Client: The target is 2-isopropylmalate synthase, with this sequence: MQELNQAVLIDTTLRDGEQAAGIVFTAMEKLAIATALDKAGVTWIEAGTPVMGQEEAEALRFILDARLKAVVFAWNRAYREDIEASIACGFEFLHISVPVSDLHIHRKLKKSRDWVIAQLRTAILLAQSHGCYVSVGAEDASRASSEQFLELAELSASLGVLRIRYADTVGLLDPFSSAEIMADLTVRCPLPIEFHGHNDFGLATANTLAALQNGAVFASVTAAGIGERSGNAALEEVAVALDEIYKVPSRIDLTAVKNIGCQVAALSRRRVFNT

The starting minibinder is: MSPQPEDGQALLRAYFKGLGEEEIERILREALEEYAEEKGKDVEDLNLMQIIRVLNKIRERYR

The predicted pose of the binder on its target:
Amino acid sequence: MQELNQAVLIDTTLRDGEQAAGIVFTAMEKLAIATALDKAGVTWIEAGTPVMGQEEAEALRFILDARLKAVVFAWNRAYREDIEASIACGFEFLHISVPVSDLHIHRKLKKSRDWVIAQLRTAILLAQSHGCYVSVGAEDASRASSEQFLELAELSASLGVLRIRYADTVGLLDPFSSAEIMADLTVRCPLPIEFHGHNDFGLATANTLAALQNGAVFASVTAAGIGERSGNAALEEVAVALDEIYKVPSRIDLTAVKNIGCQVAALSRRRVFNT
Amino acid sequence: MSPQPEDGQALLRAYFKGLGEEEIERILREALEEYAEEKGKDVEDLNLMQIIRVLNKIRERYR
């Protein structure tokens, strides 16, 4: 087991977390959450999806106008409309997500893998032509082969993408398989990997810690673990575990992220069940 | 207050897995100092997006 020296948290509360049933944040609540995350030392904030509509785009502009120290970035599908909306909103860092599993590509999207690769290439080049930096997300990666994930990573690296997200979109992994997958992929992948877990079996935090211990550089989290279905890895749980169990140096204010978790849980109308 | 170099070091470490920690720190420090001087700023005033720009230059240079 390699010694864990550093881990970087990417907060997705305002994008992935807001997909939880019954959660609607106002523009001012989104700004307050982003500002609190930034002050707490979170360096990456996935703020939302500008193409969703005018109300979303306006809320995102409030966050960008705050000139936070963190990188505030937009989530996009690999479509021109998504990229153009993010650029028009003022984003300088774009996350571009595509499916990687045959199930998702063929059954849900009803396209070929070659079509997905071409869309991703076009979207990356479009974003970069406007001066944006890019990260790529591999949706449903836990149901894809390592070779399918690595094909996407190699293309992305060749185009100057900064990092790639490995998403356990349906929440199928456990910490042992997460460790094994990340140990293999991080040796072979030309890009730093962000592990993105879901909590369908209550394992998102454990899987995330296992991934970070086995070569993942980044981890997706949400305040209080909010998100679709059973949610995501909780920001405050991962941050506390990294500090108290693994002794990883961090500038994250643990008291602040615990408070943010409590506040977000209250806004989502969920009871807080963490320690 | 220095910039957020921890994220920059993590990215460089992943890009250049064969380099030692001292070499990674030196490369990043030198590139950040050069960039800051060019912009008329102190290194500690650089934000994370500016650090990302420097990392991209390093990656292009050292391939």
């Amino acid at each position: 087991m390699q010694e864990l020296n550093q881990a970087v948290l990417i907060d997705t509360t305002l994008r992935d977390g807001e997909q939880a049933a019954g959660i609607v944040f106002t523009a001012m609540e989104k700004l307050a959450i982003a500002t609190a995350l930034d002050k707490a030392g979170v360096t990456w904030i996935e703020a939302g999806t500008p193409v969703m509509g005018q109300e979303e785009a306006e809320a995102l502009r409030f966050i960008l106008d705050a000139r936070l120290k963190a990188v505030v970035f937009a989530w996009n599908r690999a479509y021109r409309e998504d990229i153009e909306a993010s650029i028009a909103c003022g984003f300088e860092f774009l996350h571009i997500s595509v499916p990687v599993s045959d199930l998702h590509i063929h059954r849900k999207l009803k396209k070929s893998r070659d079509w997905v690769i071409a869309q991703l290439r076009t979207a990356i080049l479009l974003a970069q032509s406007h001066g944006c930096y890019v990260s790529v997300g591999a949706e449903d990666a836990s149901r894809a082969s390592s070779e399918q994930f690595l094909e996407l990573a190699e293309l992305s690296a060749s185009l100057g993408v900064l990092r790639i997200r490995y998403a356990d979109t349906v929440g199928l992994l456990d910490p042992f398989s997460s460790a094994e997958i990340m140990a293999d992929l991080t040796v072979r992948c030309p890009l730093p990997i962000e592990f993105h877990g879901h909590n369908d079996f209550g394992l998102a935090t454990a899987n995330t810690l296992a991934a970070l211990q086995n070569g993942a550089v980044f981890a997706s989290v949400t305040a209080a673990g909010i998100g679709e279905r059973s949610g995501n890895a909780a920001l405050e749980e991962v941050a506390v575990a990294l500090d108290e169990i693994y002794k990883v140096p961090s500038r994250i204010d643990l008291t602040a992220v615990k408070n943010i978790g409590c506040q977000v849980a209250a806004l989502s109308r969920r009871r807080v069940f963490n320690t | 207050m220095s910039p957020q170099p921890e994220d920059g070091q993590a990215l460089l470490r992943a890009y250049f897995k064969g380099l030692g920690e001292e070499e990674i720190e030196r490369i990043l420090r030198e590139a950040l100092e050069e960039y800051a001087e060019e912009k008329g700023k102190d290194v500690e005033d650089l934000n994370l997006m500016q650090i990302i720009r420097v990392l991209n230059k390093i990656r292009e240079r050292y391939r």

Where do they meet?

Consultant: Binder helix 1 lies against the target's Val8, Pro192 and Phe218, while helix 3 covers its strand residues Trp44, Val71, Phe93 and Tyr133. Nothing here is measured in a lab: the structures are predicted, and each effect is judged from the modelled interface.

Client: What does the first step, Q4P, do?

Consultant: It is predicted to improve binding and gives us the working design. Binder loop residue Gln4 only grazes the target's Lys69, and proline makes no lasting contact. Binder Tyr15 gains packing against the target's Leu162, so the benefit may be indirect, perhaps through a stiffer loop.

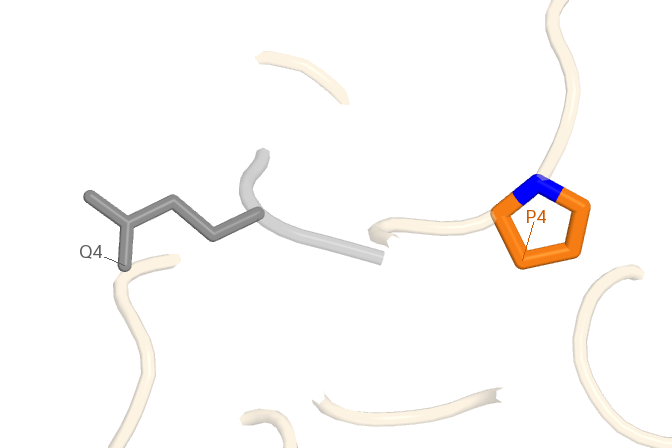
Q4P, with the old binder laid onto the new pose, the old side chain gray and the new orange; target residues, blue in close-ups, are too distant to appear. Dashes in these pictures mark polar contacts in a single prediction; the description keeps to bonds found in a majority of the models.

Client: And R53L with R59Q?

Consultant: The modelled interface deteriorates sharply, so both are dropped. In helix 3, Arg53 forms a salt bridge with the target's Glu92 and rests on its Tyr133, while Arg59 hydrogen-bonds to the target backbone at Gly160 and Val161. The variant has no reliable placement. Losing these polar links could explain that, but neither substitution can be blamed alone.

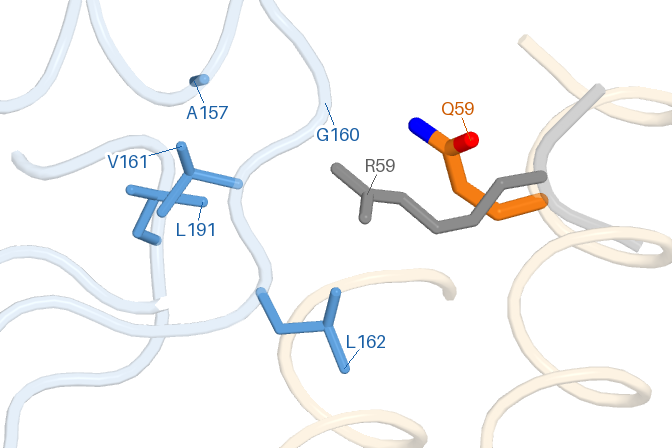
R59Q, laid onto the earlier pose, near the target's Gly160, Val161 and Leu162.

Client: What about Y15W with I51V?

Consultant: The pair is predicted to be helpful, and both are kept. Like tyrosine, Trp15 in helix 1 hydrogen-bonds to the backbone of the target's Leu162 and packs against Leu162 and Pro192. Its larger ring may cover that hydrophobic patch better. Position 51 has no stable target contact either way, though its share is unknown.

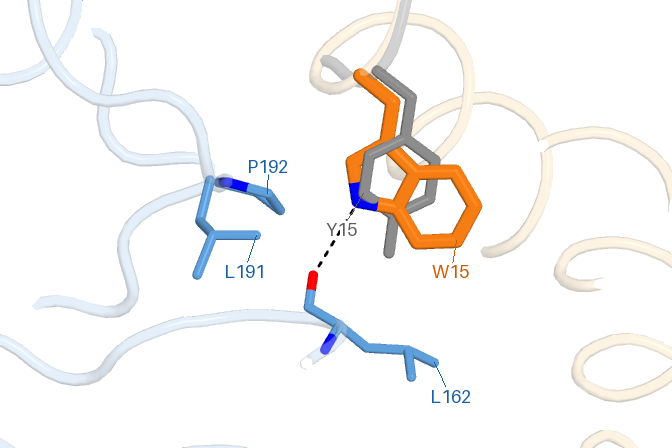
Y15W beside the target's Leu162, Leu191 and Pro192.

Client: How does L48G fare?

Consultant: The modelled interface improves, and Gly48 joins the working design. This helix 3 position gives up leucine's packing on the target's Thr43, Trp44 and Val71 but keeps its backbone hydrogen bond to Lys69. Binder Glu44 gains a backbone hydrogen bond to that lysine, while binder Glu6 loses its salt bridge to the target's Arg251. Removing bulk may let the backbone settle better here.

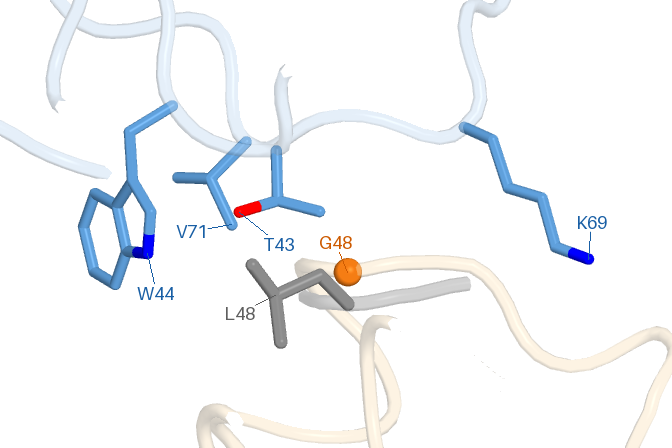
L48G among the target's Thr43, Trp44, Lys69 and Val71.

Client: What happens with L11P?

Consultant: It is predicted to impair binding severely, so leucine stays. Binder Leu11 lies against the target's Phe218, whereas the variant finds no convincing pose. Proline lacks the amide hydrogen a helix needs and probably distorts helix 1.

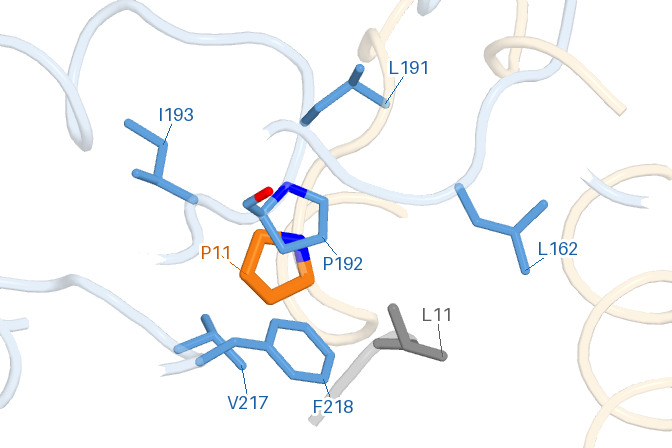
L11P, laid onto the earlier pose, near the target's Leu162, Pro192 and Phe218.

Client: And L11V, I52V and N56H together?

Consultant: They are predicted to improve binding, and all are carried forward. Binder Val11 keeps the target's Phe218 and adds Leu162. In helix 3, Val52 retains isoleucine's contacts with the target's Trp44, Tyr133 and Leu162 and adds Phe93, while His56 replaces asparagine against Tyr133. Compact hydrophobic groups may fit this aromatic surface more snugly, but the credit cannot be divided.

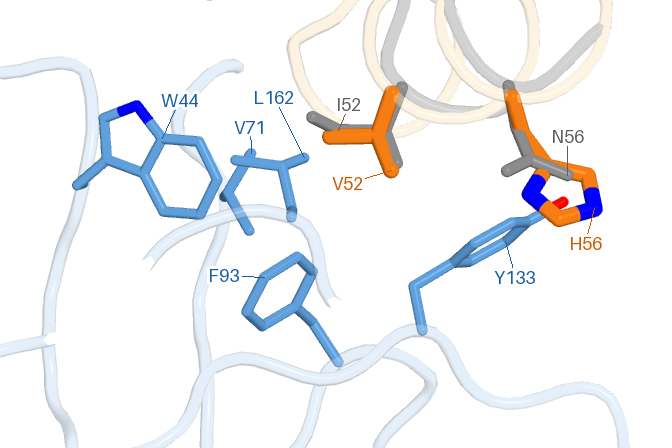
I52V and N56H by the target's Trp44, Phe93, Tyr133 and Leu162.

Client: What comes of A14Q, I24L and L28Y?

Consultant: They are predicted to be harmless but bring no gain, so the working design stands. In helix 1, Gln14 keeps alanine's contact with the target's Pro192 and also reaches Val217. The helix 2 positions, 24 and 28, have no sustained target contact before or after.

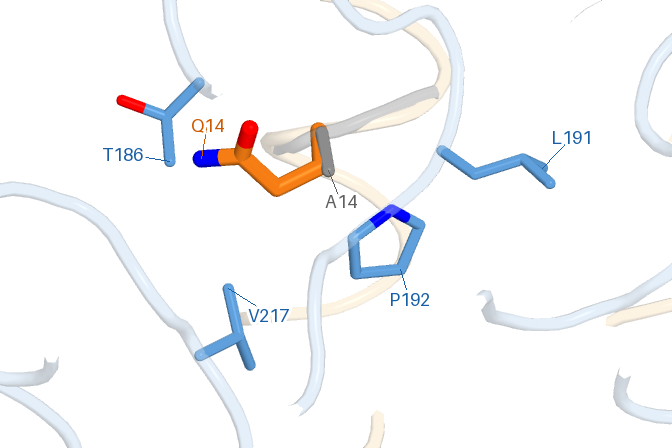
A14Q near the target's Pro192 and Val217.

Client: And A10Q, A14Q and R53K?

Consultant: The modelled interface is about as good as before, and none is adopted. Binder Gln10 packs on the target's Gln6 and Val217, which alanine only brushes, and Gln14 again adds Val217. Lys53, still positive, preserves arginine's contacts with the target's Glu92 and Tyr133. Extra contacts need not mean a better design.

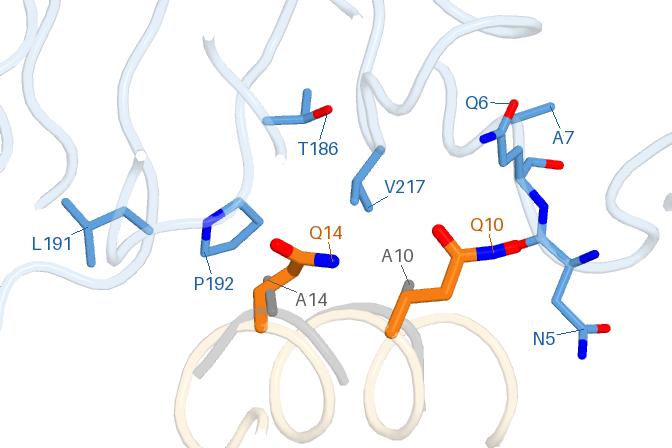
A14Q and A10Q near the target's Gln6, Pro192 and Val217.

Client: What about M49Y with R59M?

Consultant: This step is predicted to be very harmful and is discarded. In helix 3, Met49 spans the target's Val71, Glu92, Phe93 and Tyr133. Tyrosine loses the two aromatics, though it hydrogen-bonds to the target backbone at Val72. Met59 cannot replace arginine's hydrogen bonds to the target's Ala157, Gly160 and Val161 backbone, and merely skims Leu162. Either loss could be responsible.

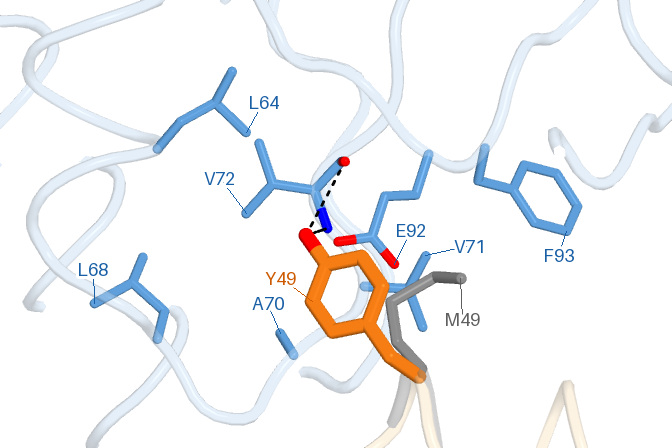
M49Y near the target's Val71, Val72, Glu92 and Phe93.

Client: And R53K alone?

Consultant: It is predicted to be neutral, and Arg53 remains. Lysine still leans on the target's Tyr133 but this time loses the salt bridge to Glu92, which suggests that bridge is not essential.

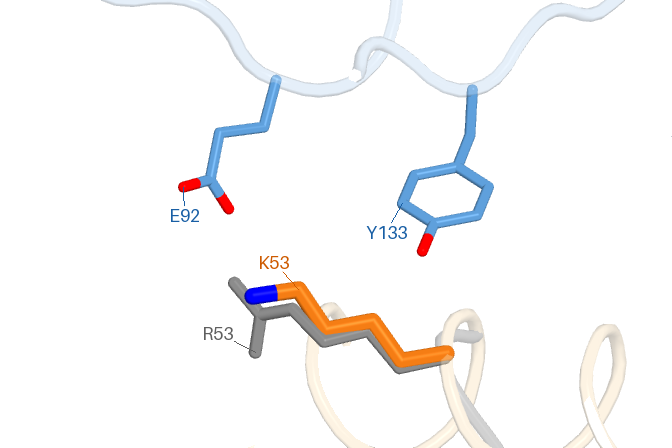
R53K with the target's Glu92 and Tyr133.

Client: How do D7E, L46P and G48D fare?

Consultant: The modelled interface deteriorates greatly, so they are set aside. In helix 1, Glu7 keeps aspartate's hydrogen bond to the target's Thr43 but loses the one to Trp44. Asp48 adds packing on the target's Thr43 and Ala70 and a salt bridge to Arg251, yet may crowd the space glycine leaves. Binder loop position 46 has no regular target contact, though proline could reshape the loop. No single cause stands out.

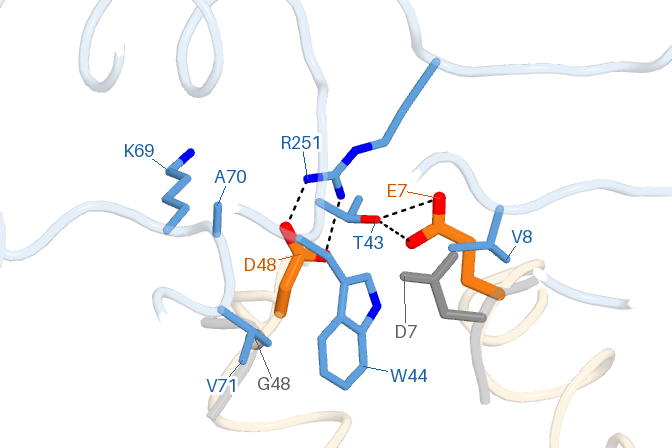
D7E and G48D near the target's Thr43, Trp44, Ala70 and Arg251.

Client: What does A10L do?

Consultant: It is predicted to make little difference, so alanine stays. Binder Leu10 turns a glancing touch on the target's Gln6 and Val217 into real packing, apparently at a tolerant edge of the site.

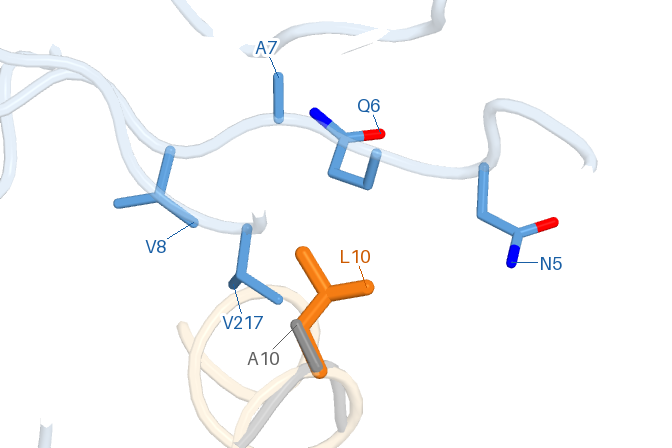
A10L beside the target's Gln6 and Val217.

Client: And A10Q, L19M and D42E?

Consultant: They are predicted to be harmless, with no benefit, and are not kept. Binder Gln10 again packs on the target's Gln6 and Val217, now also hydrogen-bonding to the Gln6 backbone. Binder loop positions 19 and 42 make no persistent target contact in either form.

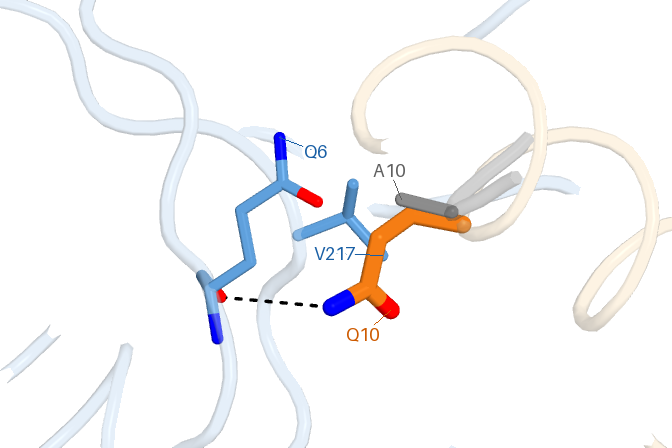
A10Q next to the target's Gln6 and Val217.

Client: What about A14F, G48A and R59V?

Consultant: They are predicted to impair binding heavily, and the working design is unchanged. Binder Phe14 spreads beyond the target's Pro192 onto Pro190 and Leu191, while binder Val11 and Trp15 lose Leu162. Ala48 adds contact with the target's Ala70. Val59 packs on the target's Leu162 but forfeits arginine's backbone hydrogen bonds. Several faults may combine here.

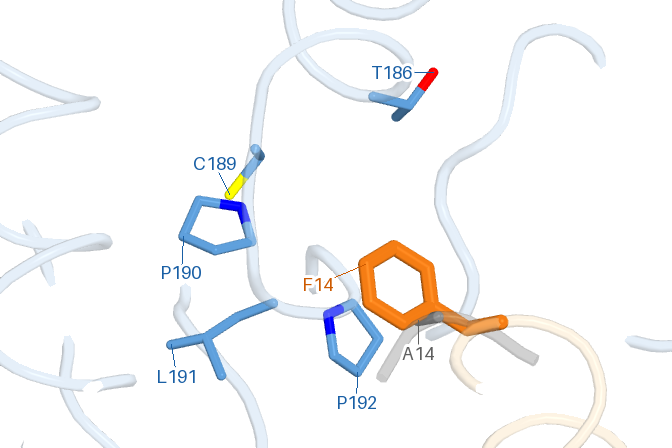
A14F against the target's Pro190, Leu191 and Pro192.

Client: And L46R?

Consultant: The modelled interface deteriorates badly, so Leu46 is retained. Neither side chain holds a target contact, and binder Arg59's lost hydrogen bond to the target's Gly160 hardly explains so large a drop. Leucine may support the binder's own fold.

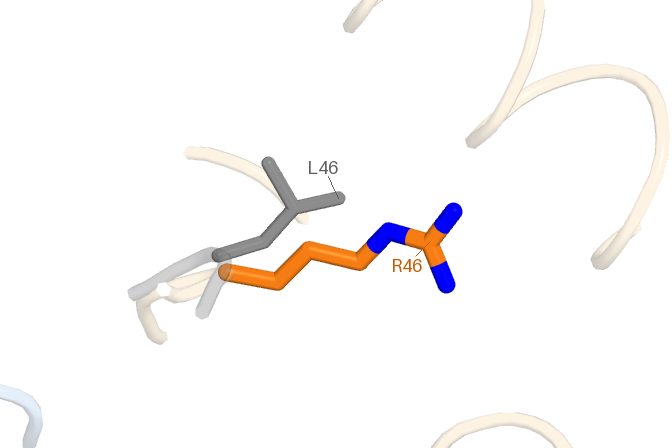
L46R, with no target residue near enough to be drawn.

Client: What happens with A14L?

Consultant: It is predicted to be strongly harmful and is rejected. Binder Leu14 adds the target's Leu191 to its Pro192 contact, but Trp15 loses its packing and hydrogen bond with the target's Leu162, and binder Lys17 its hydrogen bond to the target's Cys189. As in the phenylalanine variant, bulk directed at Leu191 may displace helix 1, whereas flexible glutamine can turn toward Val217.

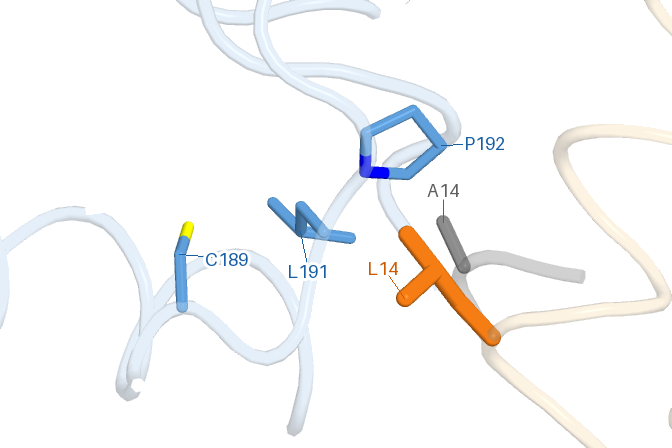
A14L near the target's Cys189, Leu191 and Pro192.

Client: Which design is best overall?

Consultant: The one carrying Q4P, L11V, Y15W, L48G, I51V, I52V and N56H. Its modelled interface is confident and far better than the starting one. Its sequence is: MSPPPEDGQAVLRAWFKGLGEEEIERILREALEEYAEEKGKDVEDLNGMQVVRVLHKIRERYR

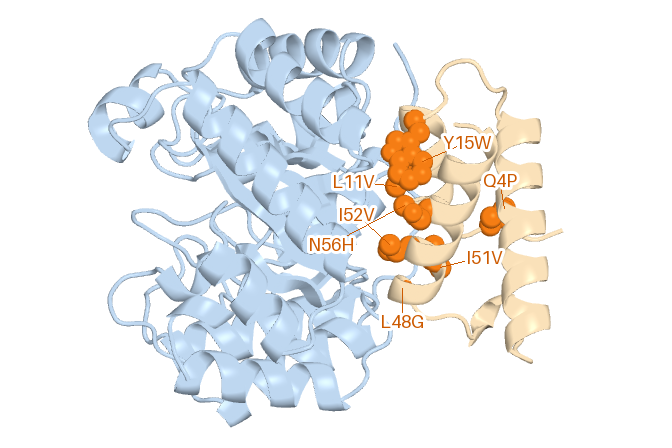
The final complex, with the target pale blue, the binder pale orange and side chains that differ from the start as orange spheres.

Client: So what does this target want from a binder?

Consultant: On helix 1, the predictions favor Asp7 hydrogen-bonding to the target's Thr43 and Trp44, a compact hydrophobic residue at 11 against its Phe218, alanine at 14 over its Pro192, and tryptophan at 15 on its Leu162.

On helix 3, they favor Gly48 with its backbone bonded to the target's Lys69, and Met49, Val52 and His56 over the aromatic surface formed by its Trp44, Phe93 and Tyr133. Binder position 53 accepts arginine or lysine. Arg59, which bonds to the target backbone around Gly160, looks worth keeping: every variant lacking it does far worse, though always with other substitutions present.

They argue against proline at binder position 11, bulky hydrophobic residues at 14 and arginine in place of Leu46. Enlarging position 10 adds contacts without any predicted gain in binding.